# Shaping a minibinder against the strands of YqjB

An arginine sits in a loop beside a patch of mostly nonpolar strand residues on the target, the catalytic domain of the putative L,D-transpeptidase YqjB from Bacillus subtilis. The binder facing it has 63 residues and three helices. Every structure and binding verdict here comes from computation, not experiment.

Target sequence: PYVIVNKRTNELAVILDNKVEGVYSVATGKTDDLTPEGEFSVTVKAENPYYRKKNIEGGSPDNPLGARWIGFDAKGTDGRIYGIHGTNREESVGKFVSNGCIRMHNDEVVHLFQTIPVGTRVLIT

Starting binder: MNYEKLSSEELFKMLKKLVKEYKKTKDKKVLEKIFLIEMVLYKRGGFGEDKNWKEVQKYFKYQ

Predicted complex (target, then binder):
Amino acid sequence: PYVIVNKRTNELAVILDNKVEGVYSVATGKTDDLTPEGEFSVTVKAENPYYRKKNIEGGSPDNPLGARWIGFDAKGTDGRIYGIHGTNREESVGKFVSNGCIRMHNDEVVHLFQTIPVGTRVLIT
Amino acid sequence: MNYEKLSSEELFKMLKKLVKEYKKTKDKKVLEKIFLIEMVLYKRGGFGEDKNWKEVQKYFKYQ
């Protein structure tokens, strides 16, 4: 599978065999430069991710990463800095509000997590 | 439609029209075409300093 994020529309598409299999609303960075453009690979996946910045347990309603973390290797990082993840603020999805990561509704990121393996290409435009 | 058979110039012309249509209608089928065309164009050399890509971004900004 292939993942494309369109920062102009705040939408994410999953493509399989040159056919769009799903389209999902996302939140991206407050400014265009916060969410890196380019083609990256998924390198890390985590269920109920721990939020290390504030020591918030996975699964907590206070955890801003929500249900899943799908990390990619943007800007030479190892998938632990940039990622596609859930949220504890579902109303923020569709808006330009993040610090660079790509936010999805929790039920949709759970589905995406099940669909794409490590190594999946992610194009952010 | 097999976008891989079209030239990059043709694809950028289509993309400009589709972006304008998507802003007006929010039709998901139009959005799907946008995603497929962007994928084809990226595989041909990315979006670097390509003036056609800059023009498409301009259309997105002006709604």
């Amino acid at each position: 599978p292939y993942v494309i994020v369109n920062k102009r529309t705040n939408e994410l598409a999953v493509i399989l065999d040159n056919k769009v299999e799903g389209v999902y609303s996302v939140a991206t960075g407050k400014t265009d430069d916060l969410t890196p453009e380019g083609e990256f690979s998924v390198t890390v996946k985590a269920e109920n991710p721990y939020y290390r910045k504030k020591n918030i347990e996975g699964g907590s309603p206070d955890n801003p990463l929500g249900a899943r973390w799908i990390g990619f290797d943007a800007k030479g990082t190892d998938g632990r800095i940039y990622g596609i993840h859930g949220t504890n603020r579902e109303e923020s999805v569709g808006k330009f509000v993040s610090n660079g990561c790509i936010r999805m509704h929790n039920d949709e990121v759970v589905h995406l997590f099940q669909t794409i393996p490590v190594g999946t290409r992610v194009l952010i435009t | 439609m097999n976008y891989e058979k079209l030239s990059s110039e043709e694809l950028f012309k289509m993309l400009k029209k589709l972006v304008k249509e998507y802003k007006k209608t929010k039709d998901k089928k139009v959005l799907e075409k946008i995603f497929l065309i962007e994928m084809v164009l990226y595989k041909r050399g990315g979006f670097g300093e390509d003036k056609n890509w800059k023009e498409v971004q301009k259309y997105f900004k002006y709604q």

Each design is built on the best so far, the incumbent. Target residues are marked as such, and all others belong to the binder.

## Helix 2 and the residues around it

Introduced into the starting binder, E32L, E38Q and F60D produce a large predicted loss in binding. Originally Glu32 rests on target Val20, Glu38 bonds to target Asn6 and Arg8, and Phe60 lies against target Arg8 and Thr9. The variant has no reliable docked position, so blame cannot be divided.

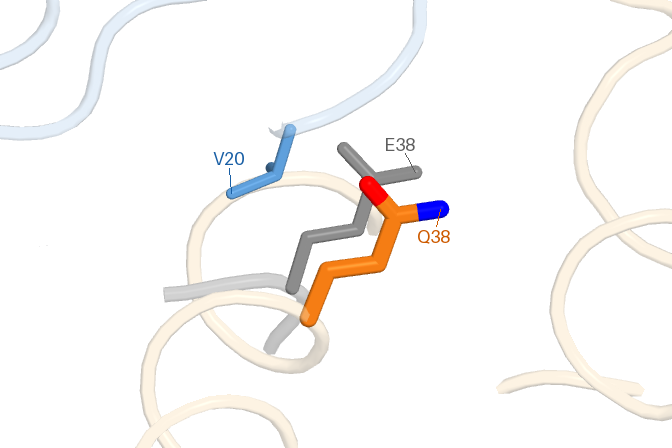
E38Q near target Val20, with the old binder overlaid on the new pose, the old side chain gray, the new orange and target residues blue. Each close-up shows one of several predicted models, with close polar atoms joined by dashes; the text follows the consensus of the predictions, so the two can differ.

With V19E, M39Y and Y42M, the binder is expected to bind more tightly. Val19 has no lasting contact, whereas Glu19 hydrogen-bonds to target Asn6 and forms a salt bridge with target Arg8. Tyr39 keeps methionine's packing on target Tyr2 and Ile15 and adds a hydrogen bond to target Asn18. Met42 reaches target Tyr2, Arg121 and Val122 as the binder shifts. Both charge pairing and packing plausibly help, and this becomes the incumbent.

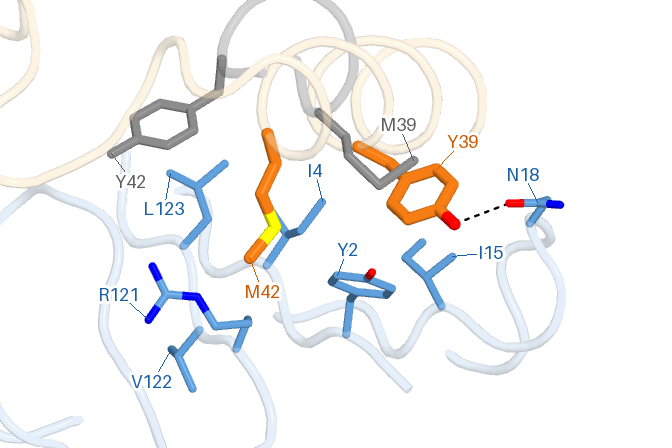
Y42M and M39Y among target Tyr2, Ile15, Asn18 and Leu123.

In the L36W, F47V and W53L variant, predicted recognition is far poorer than in the incumbent. Position 36 moves from target Val20 to target Asn18. The smaller Val47 and Leu53 give up the aromatic packing around target Leu123, which may account for part of the drop.

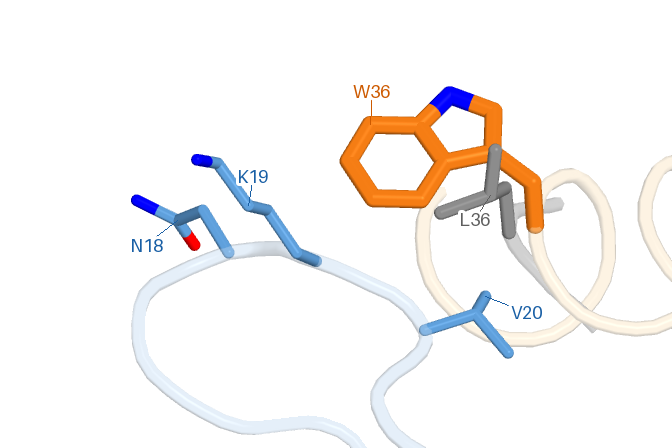
L36W beside target Asn18, Lys19 and Val20.

My guess from the modelling is that F35M, E49W and W53Y greatly weaken binding. Phe35 normally nestles among target Ile4, Asn6, Glu11, Leu12, Ala13 and Val23. Losing that ring is a likely culprit, but no trustworthy complex emerges to check this.

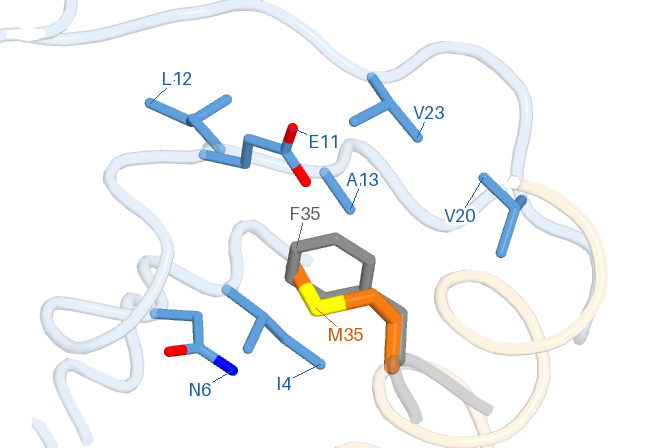
F35M among target Ile4, Asn6, Glu11, Ala13 and Val23.

Introduced into the incumbent, E19Y, E38Y and Y39H produce a large computed loss in binding. His39 preserves much of tyrosine's role, but both glutamate salt bridges to target Arg8 vanish, and Lys61 comes near that arginine. Poorer charge matching is a reasonable inference.

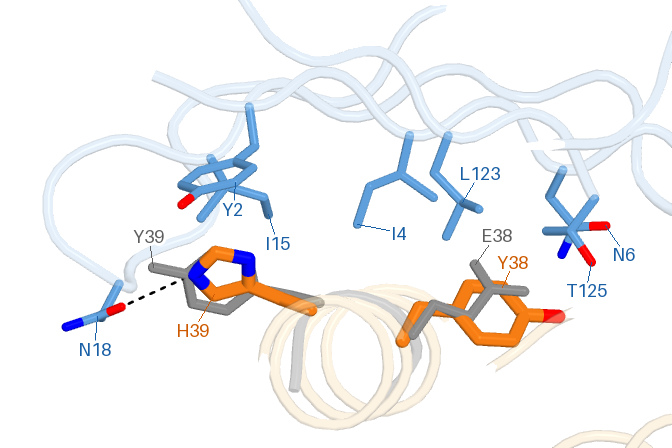
E38Y and Y39H with target Tyr2, Ile4, Asn6, Asn18 and Thr125.

With F35G, F47N and G48R, the binder is expected to bind far less tightly. Glycine removes the central ring and tends to destabilize helices, while Asn47 replaces a ring lying on target Leu123 and Thr125. No convincing bound arrangement remains.

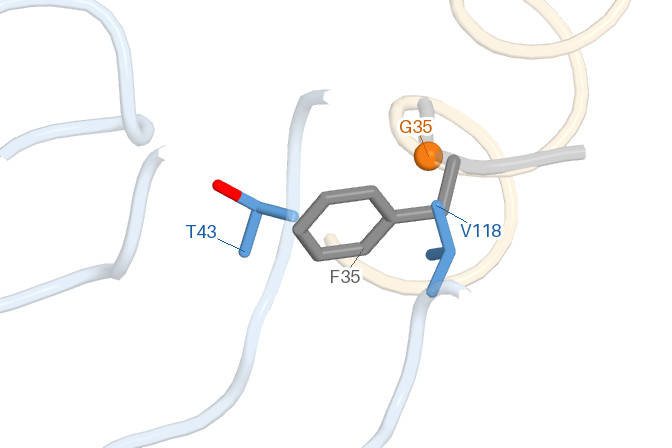
F35G with target Thr43 and Val118, the old binder overlaid on the new pose.

In the E38T and F47S variant, predicted recognition is slightly improved. Thr38 keeps the contact with target Ile4 but drops glutamate's bonds to target Asn6 and Arg8, and Ser47 lets go of target Leu123 and Thr125. The contacts do not explain the gain, but both replacements carry forward.

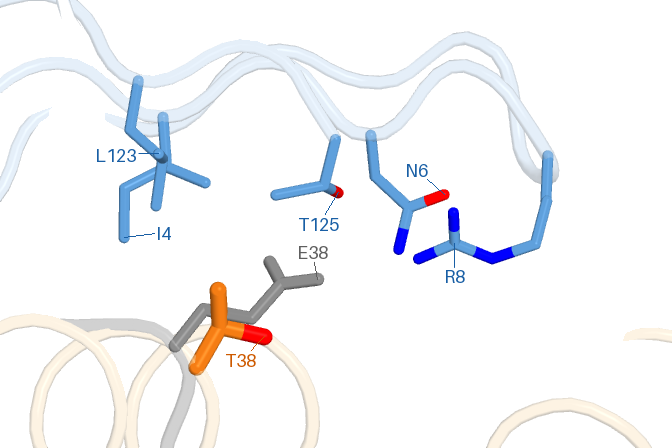
E38T near target Ile4, Asn6 and Arg8.

## Helices 1 and 2 across the strands

Going by the prediction, E19Y, L31R and E32Y weaken binding sharply. Arg31 turns leucine's packing on target Glu11 into a salt bridge, and Tyr32 stays on target Val20. However, Tyr19 cannot pair with the charge of target Arg8, which Lys23 now approaches. That may outweigh the new bridge.

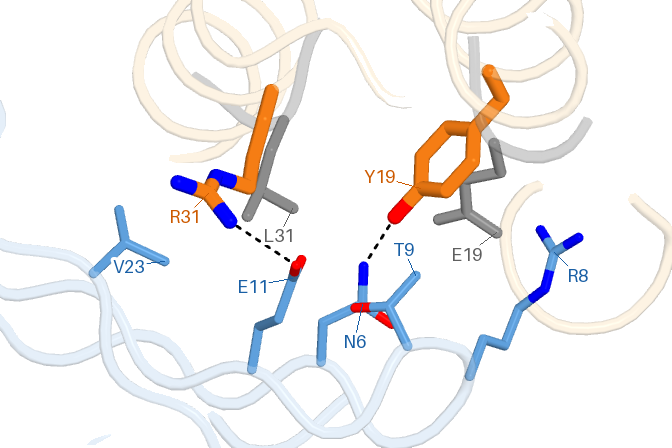
E19Y and L31R with target Asn6, Arg8, Glu11 and Val23.

Added to the incumbent, F35W, M42D and F60E produce a large predicted loss in binding. The complex is too uncertain to read. Tryptophan may overfill the Phe35 site, and aspartate puts a negative charge where Met42 touches target Tyr2, Glu39 and Leu123.

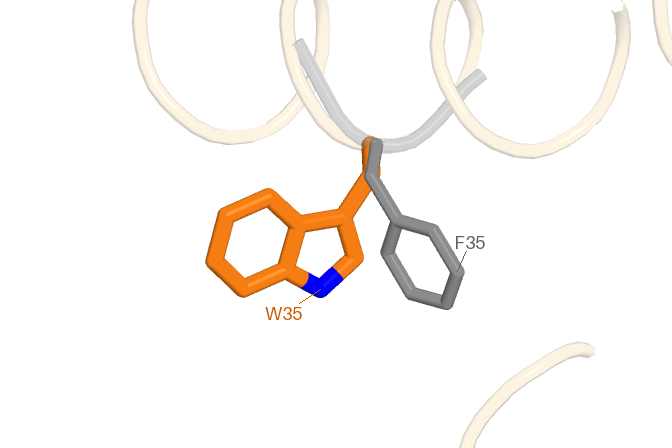
F35W, with the old binder overlaid on the new pose and no target residue close enough to draw.

With Y22K, L31H and L36F, the binder is expected to bind less tightly. Lys22 loses tyrosine's hydrogen bond to target Glu11, although His31 supplies another, and Phe36 still meets target Val20. Glu19 also disengages from target Asn6 and Arg8, so the cost may extend beyond the replaced positions.

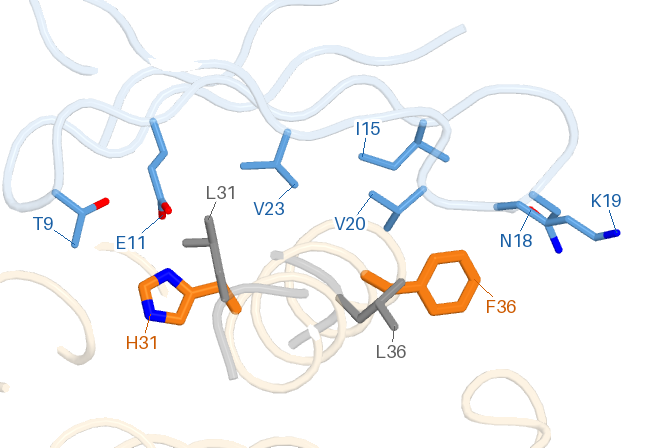
L36F and L31H near target Glu11, Asn18 and Val20.

In the T38E and N52S variant, computed recognition is poorer than in the incumbent. Glu38 regains its salt bridge to target Arg8 and hydrogen-bonds to target Asn6 and Thr125, while position 52 stays off the target. These contacts do not explain the loss, though stripping water from a carboxylate can cost more than its bonds repay.

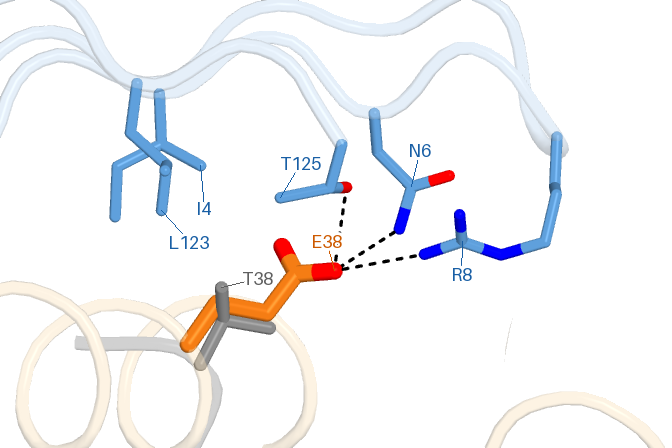
T38E beside target Ile4, Asn6, Arg8 and Thr125.

My reading of the model is that E19A, T38E and Y39M weaken binding. Ala19 cannot reach target Asn6 or Arg8, and in the shifted complex Glu38 bonds to the asparagine without taking over the salt bridge. Met39 keeps target Tyr2 and Ile15 but leaves target Asn18. Any of these could contribute.

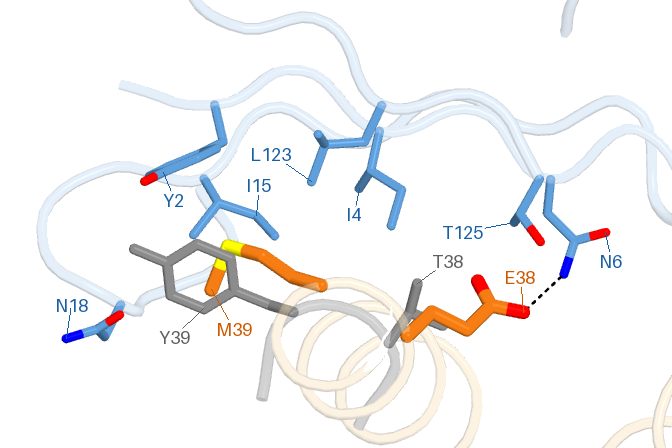
Y39M and T38E among target Tyr2, Asn6, Ile15, Asn18 and Leu123.

Placed in the incumbent, F35Y, T38M and G46N produce a predicted loss in binding. The new hydroxyl of Tyr35 allows hydrogen bonds to target Asn6 and Glu11, Met38 stays on target Ile4, and Asn46 grazes target Glu39. Meanwhile Glu19 loses target Asn6 and Arg8, perhaps because Tyr35 competes for the asparagine.

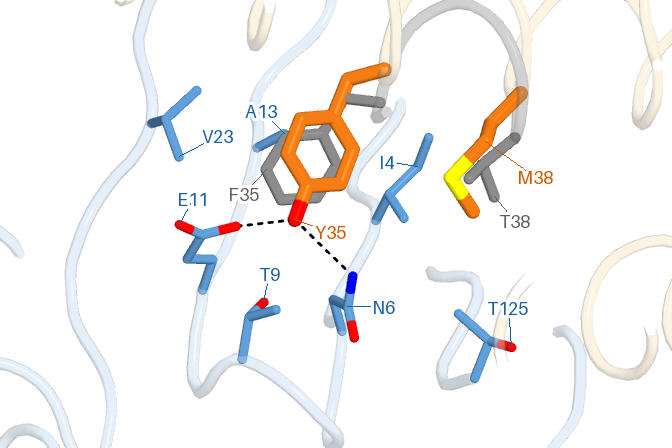
F35Y and T38M with target Ile4, Asn6, Glu11 and Ala13.

## The binder's loop and its neighboring helices

With K28R, S47F and N52S, the binder is expected to bind slightly more tightly. All three positions start without a stable contact. Now Phe47 rests on target Leu123, Arg28 brushes target Val23, and Ser52 skims target Glu37. As the binder moves, Gly48 makes a backbone hydrogen bond with target Glu39 and Asp50 meets target Phe40. Better seating of the loop may explain the gain, and this becomes the incumbent.

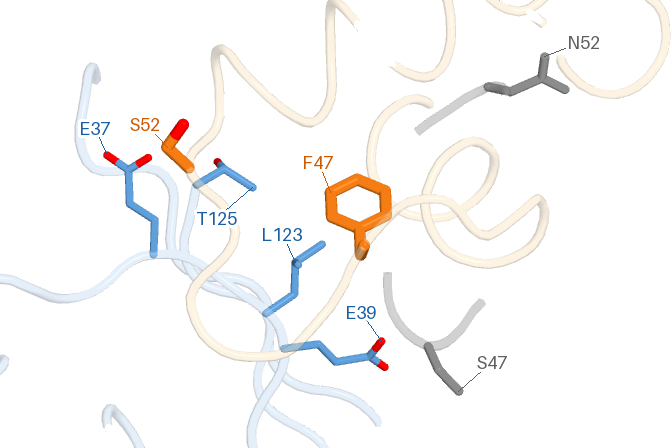
S47F and N52S near target Glu37, Glu39 and Leu123, the old binder overlaid on the new pose.

In the K23Q, F35Y and W53K variant, predicted recognition is about equal to the incumbent's. Tyr35 again bonds to target Asn6 and Glu11 while Glu19 disengages, and Gln23 loses a faint touch on target Arg8. Lys53 trades tryptophan's packing on target Arg8 and Thr125 for a salt bridge to target Glu39. Gains and losses seem to cancel, and the incumbent stays.

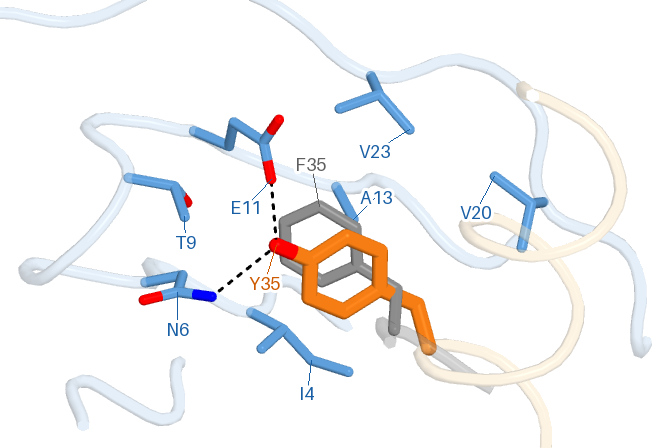
F35Y among target Ile4, Asn6, Glu11 and Val23.

On the computed evidence, R28V and Y39M weaken binding. Tyr39 spans target Tyr2, Ile4, Ile15 and Asn18, whereas Met39 keeps just the tyrosine. Val28 finds target Val20, but the binder shifts and Tyr22 loses its packing. Reduced coverage at position 39 is a plausible cause.

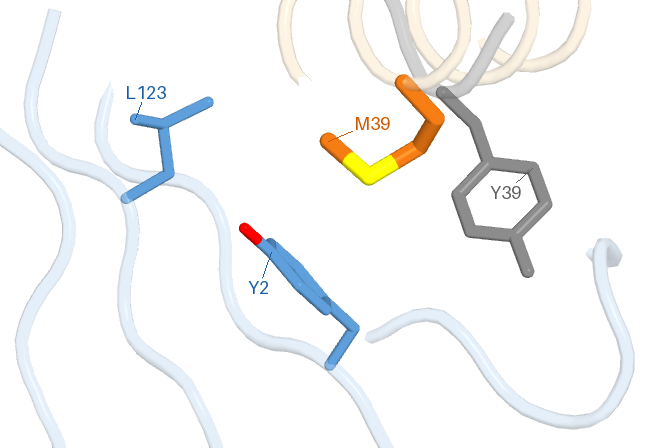
Y39M with target Tyr2 and Leu123, the old binder overlaid on the new pose.

Introduced together, E19A, M42Y and S52N produce essentially no net change in predicted binding. Ala19 gives up target Asn6 and Arg8, and Asn52 leaves target Glu37. Tyr42 keeps target Leu123 and adds a hydrogen bond to target Glu39, possibly compensating. The incumbent stays, although Glu19 looks dispensable in this combination.

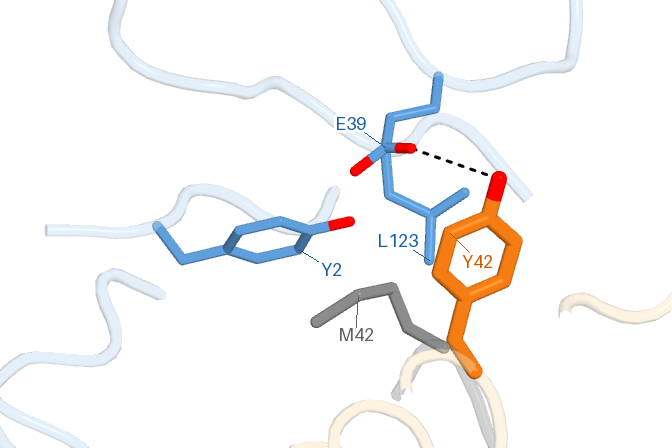
M42Y beside target Tyr2, Glu39 and Leu123.

With I34S and W53A, the binder is expected to bind less tightly, though with some doubt. Ile34 merely grazes target Asn6, so serine removes little direct contact. Ala53 abandons tryptophan's contacts with target Arg8, Glu37 and Thr125, which seems the likelier cost.

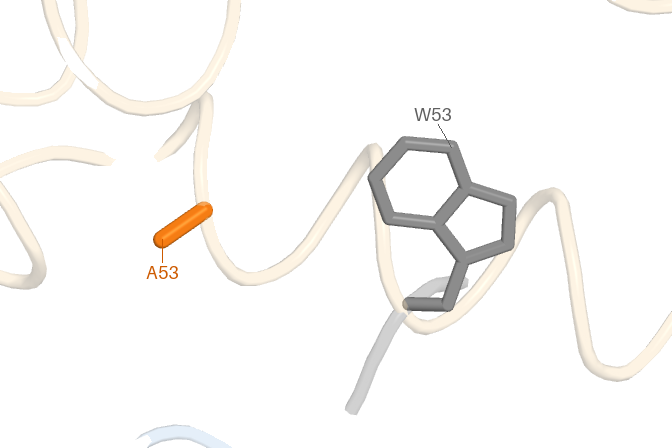
W53A, with the old binder overlaid on the new pose and no target residue near enough to draw.

In the K23E, L36I and D50Y variant, predicted recognition is probably poorer. Glu23 finds no steady partner, and Ile36 retains target Val20. Tyr50 loses aspartate's hold on target Phe40 and Lys75, and the Gly48 backbone bond disappears, suggesting a loosened loop.

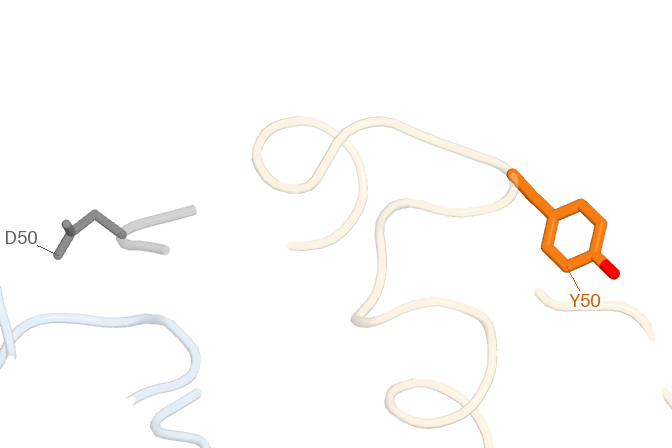
D50Y, with the old binder overlaid on the new pose and no target residue within drawing range.

## The whole interface

The best design overall is the one made with K28R, S47F and N52S. It differs from the start by V19E, K28R, E38T, M39Y, Y42M and N52S. It is predicted to bind far better than the starting binder, with moderate confidence in the modelled interface.

Final binder: MNYEKLSSEELFKMLKKLEKEYKKTKDRKVLEKIFLITYVLMKRGGFGEDKSWKEVQKYFKYQ

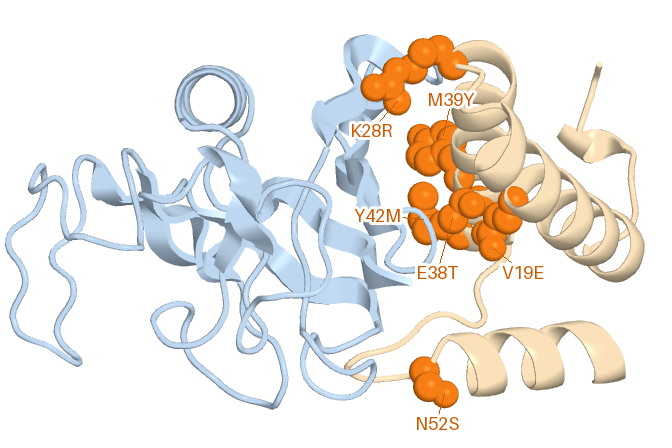
The final complex, with the target pale blue, the binder pale orange and side chains that differ from the start as orange spheres.

Because replacements come in groups, preferences at single positions remain inferences. At the center, the predictions favor Phe35 over target Ile4 and Ala13, Tyr39 reaching from target Tyr2 to target Asn18, and a small, neutral Thr38. Methionine or tyrosine suits position 42 against target Leu123. At the polar edge, they favor Tyr22 bonding to target Glu11 and an acidic Glu19 facing target Arg8, though that pairing can be traded away. Phe47, Asp50 and Trp53 appear to support the loop side, where neither ring is indispensable.

The predictions argue against glycine, methionine or tryptophan at binder position 35, tyrosine at 19, methionine at 39, and acids at 42 or 60. They also warn against adding hydrogen bonds or salt bridges for their own sake, since several designs gain them and still fall behind.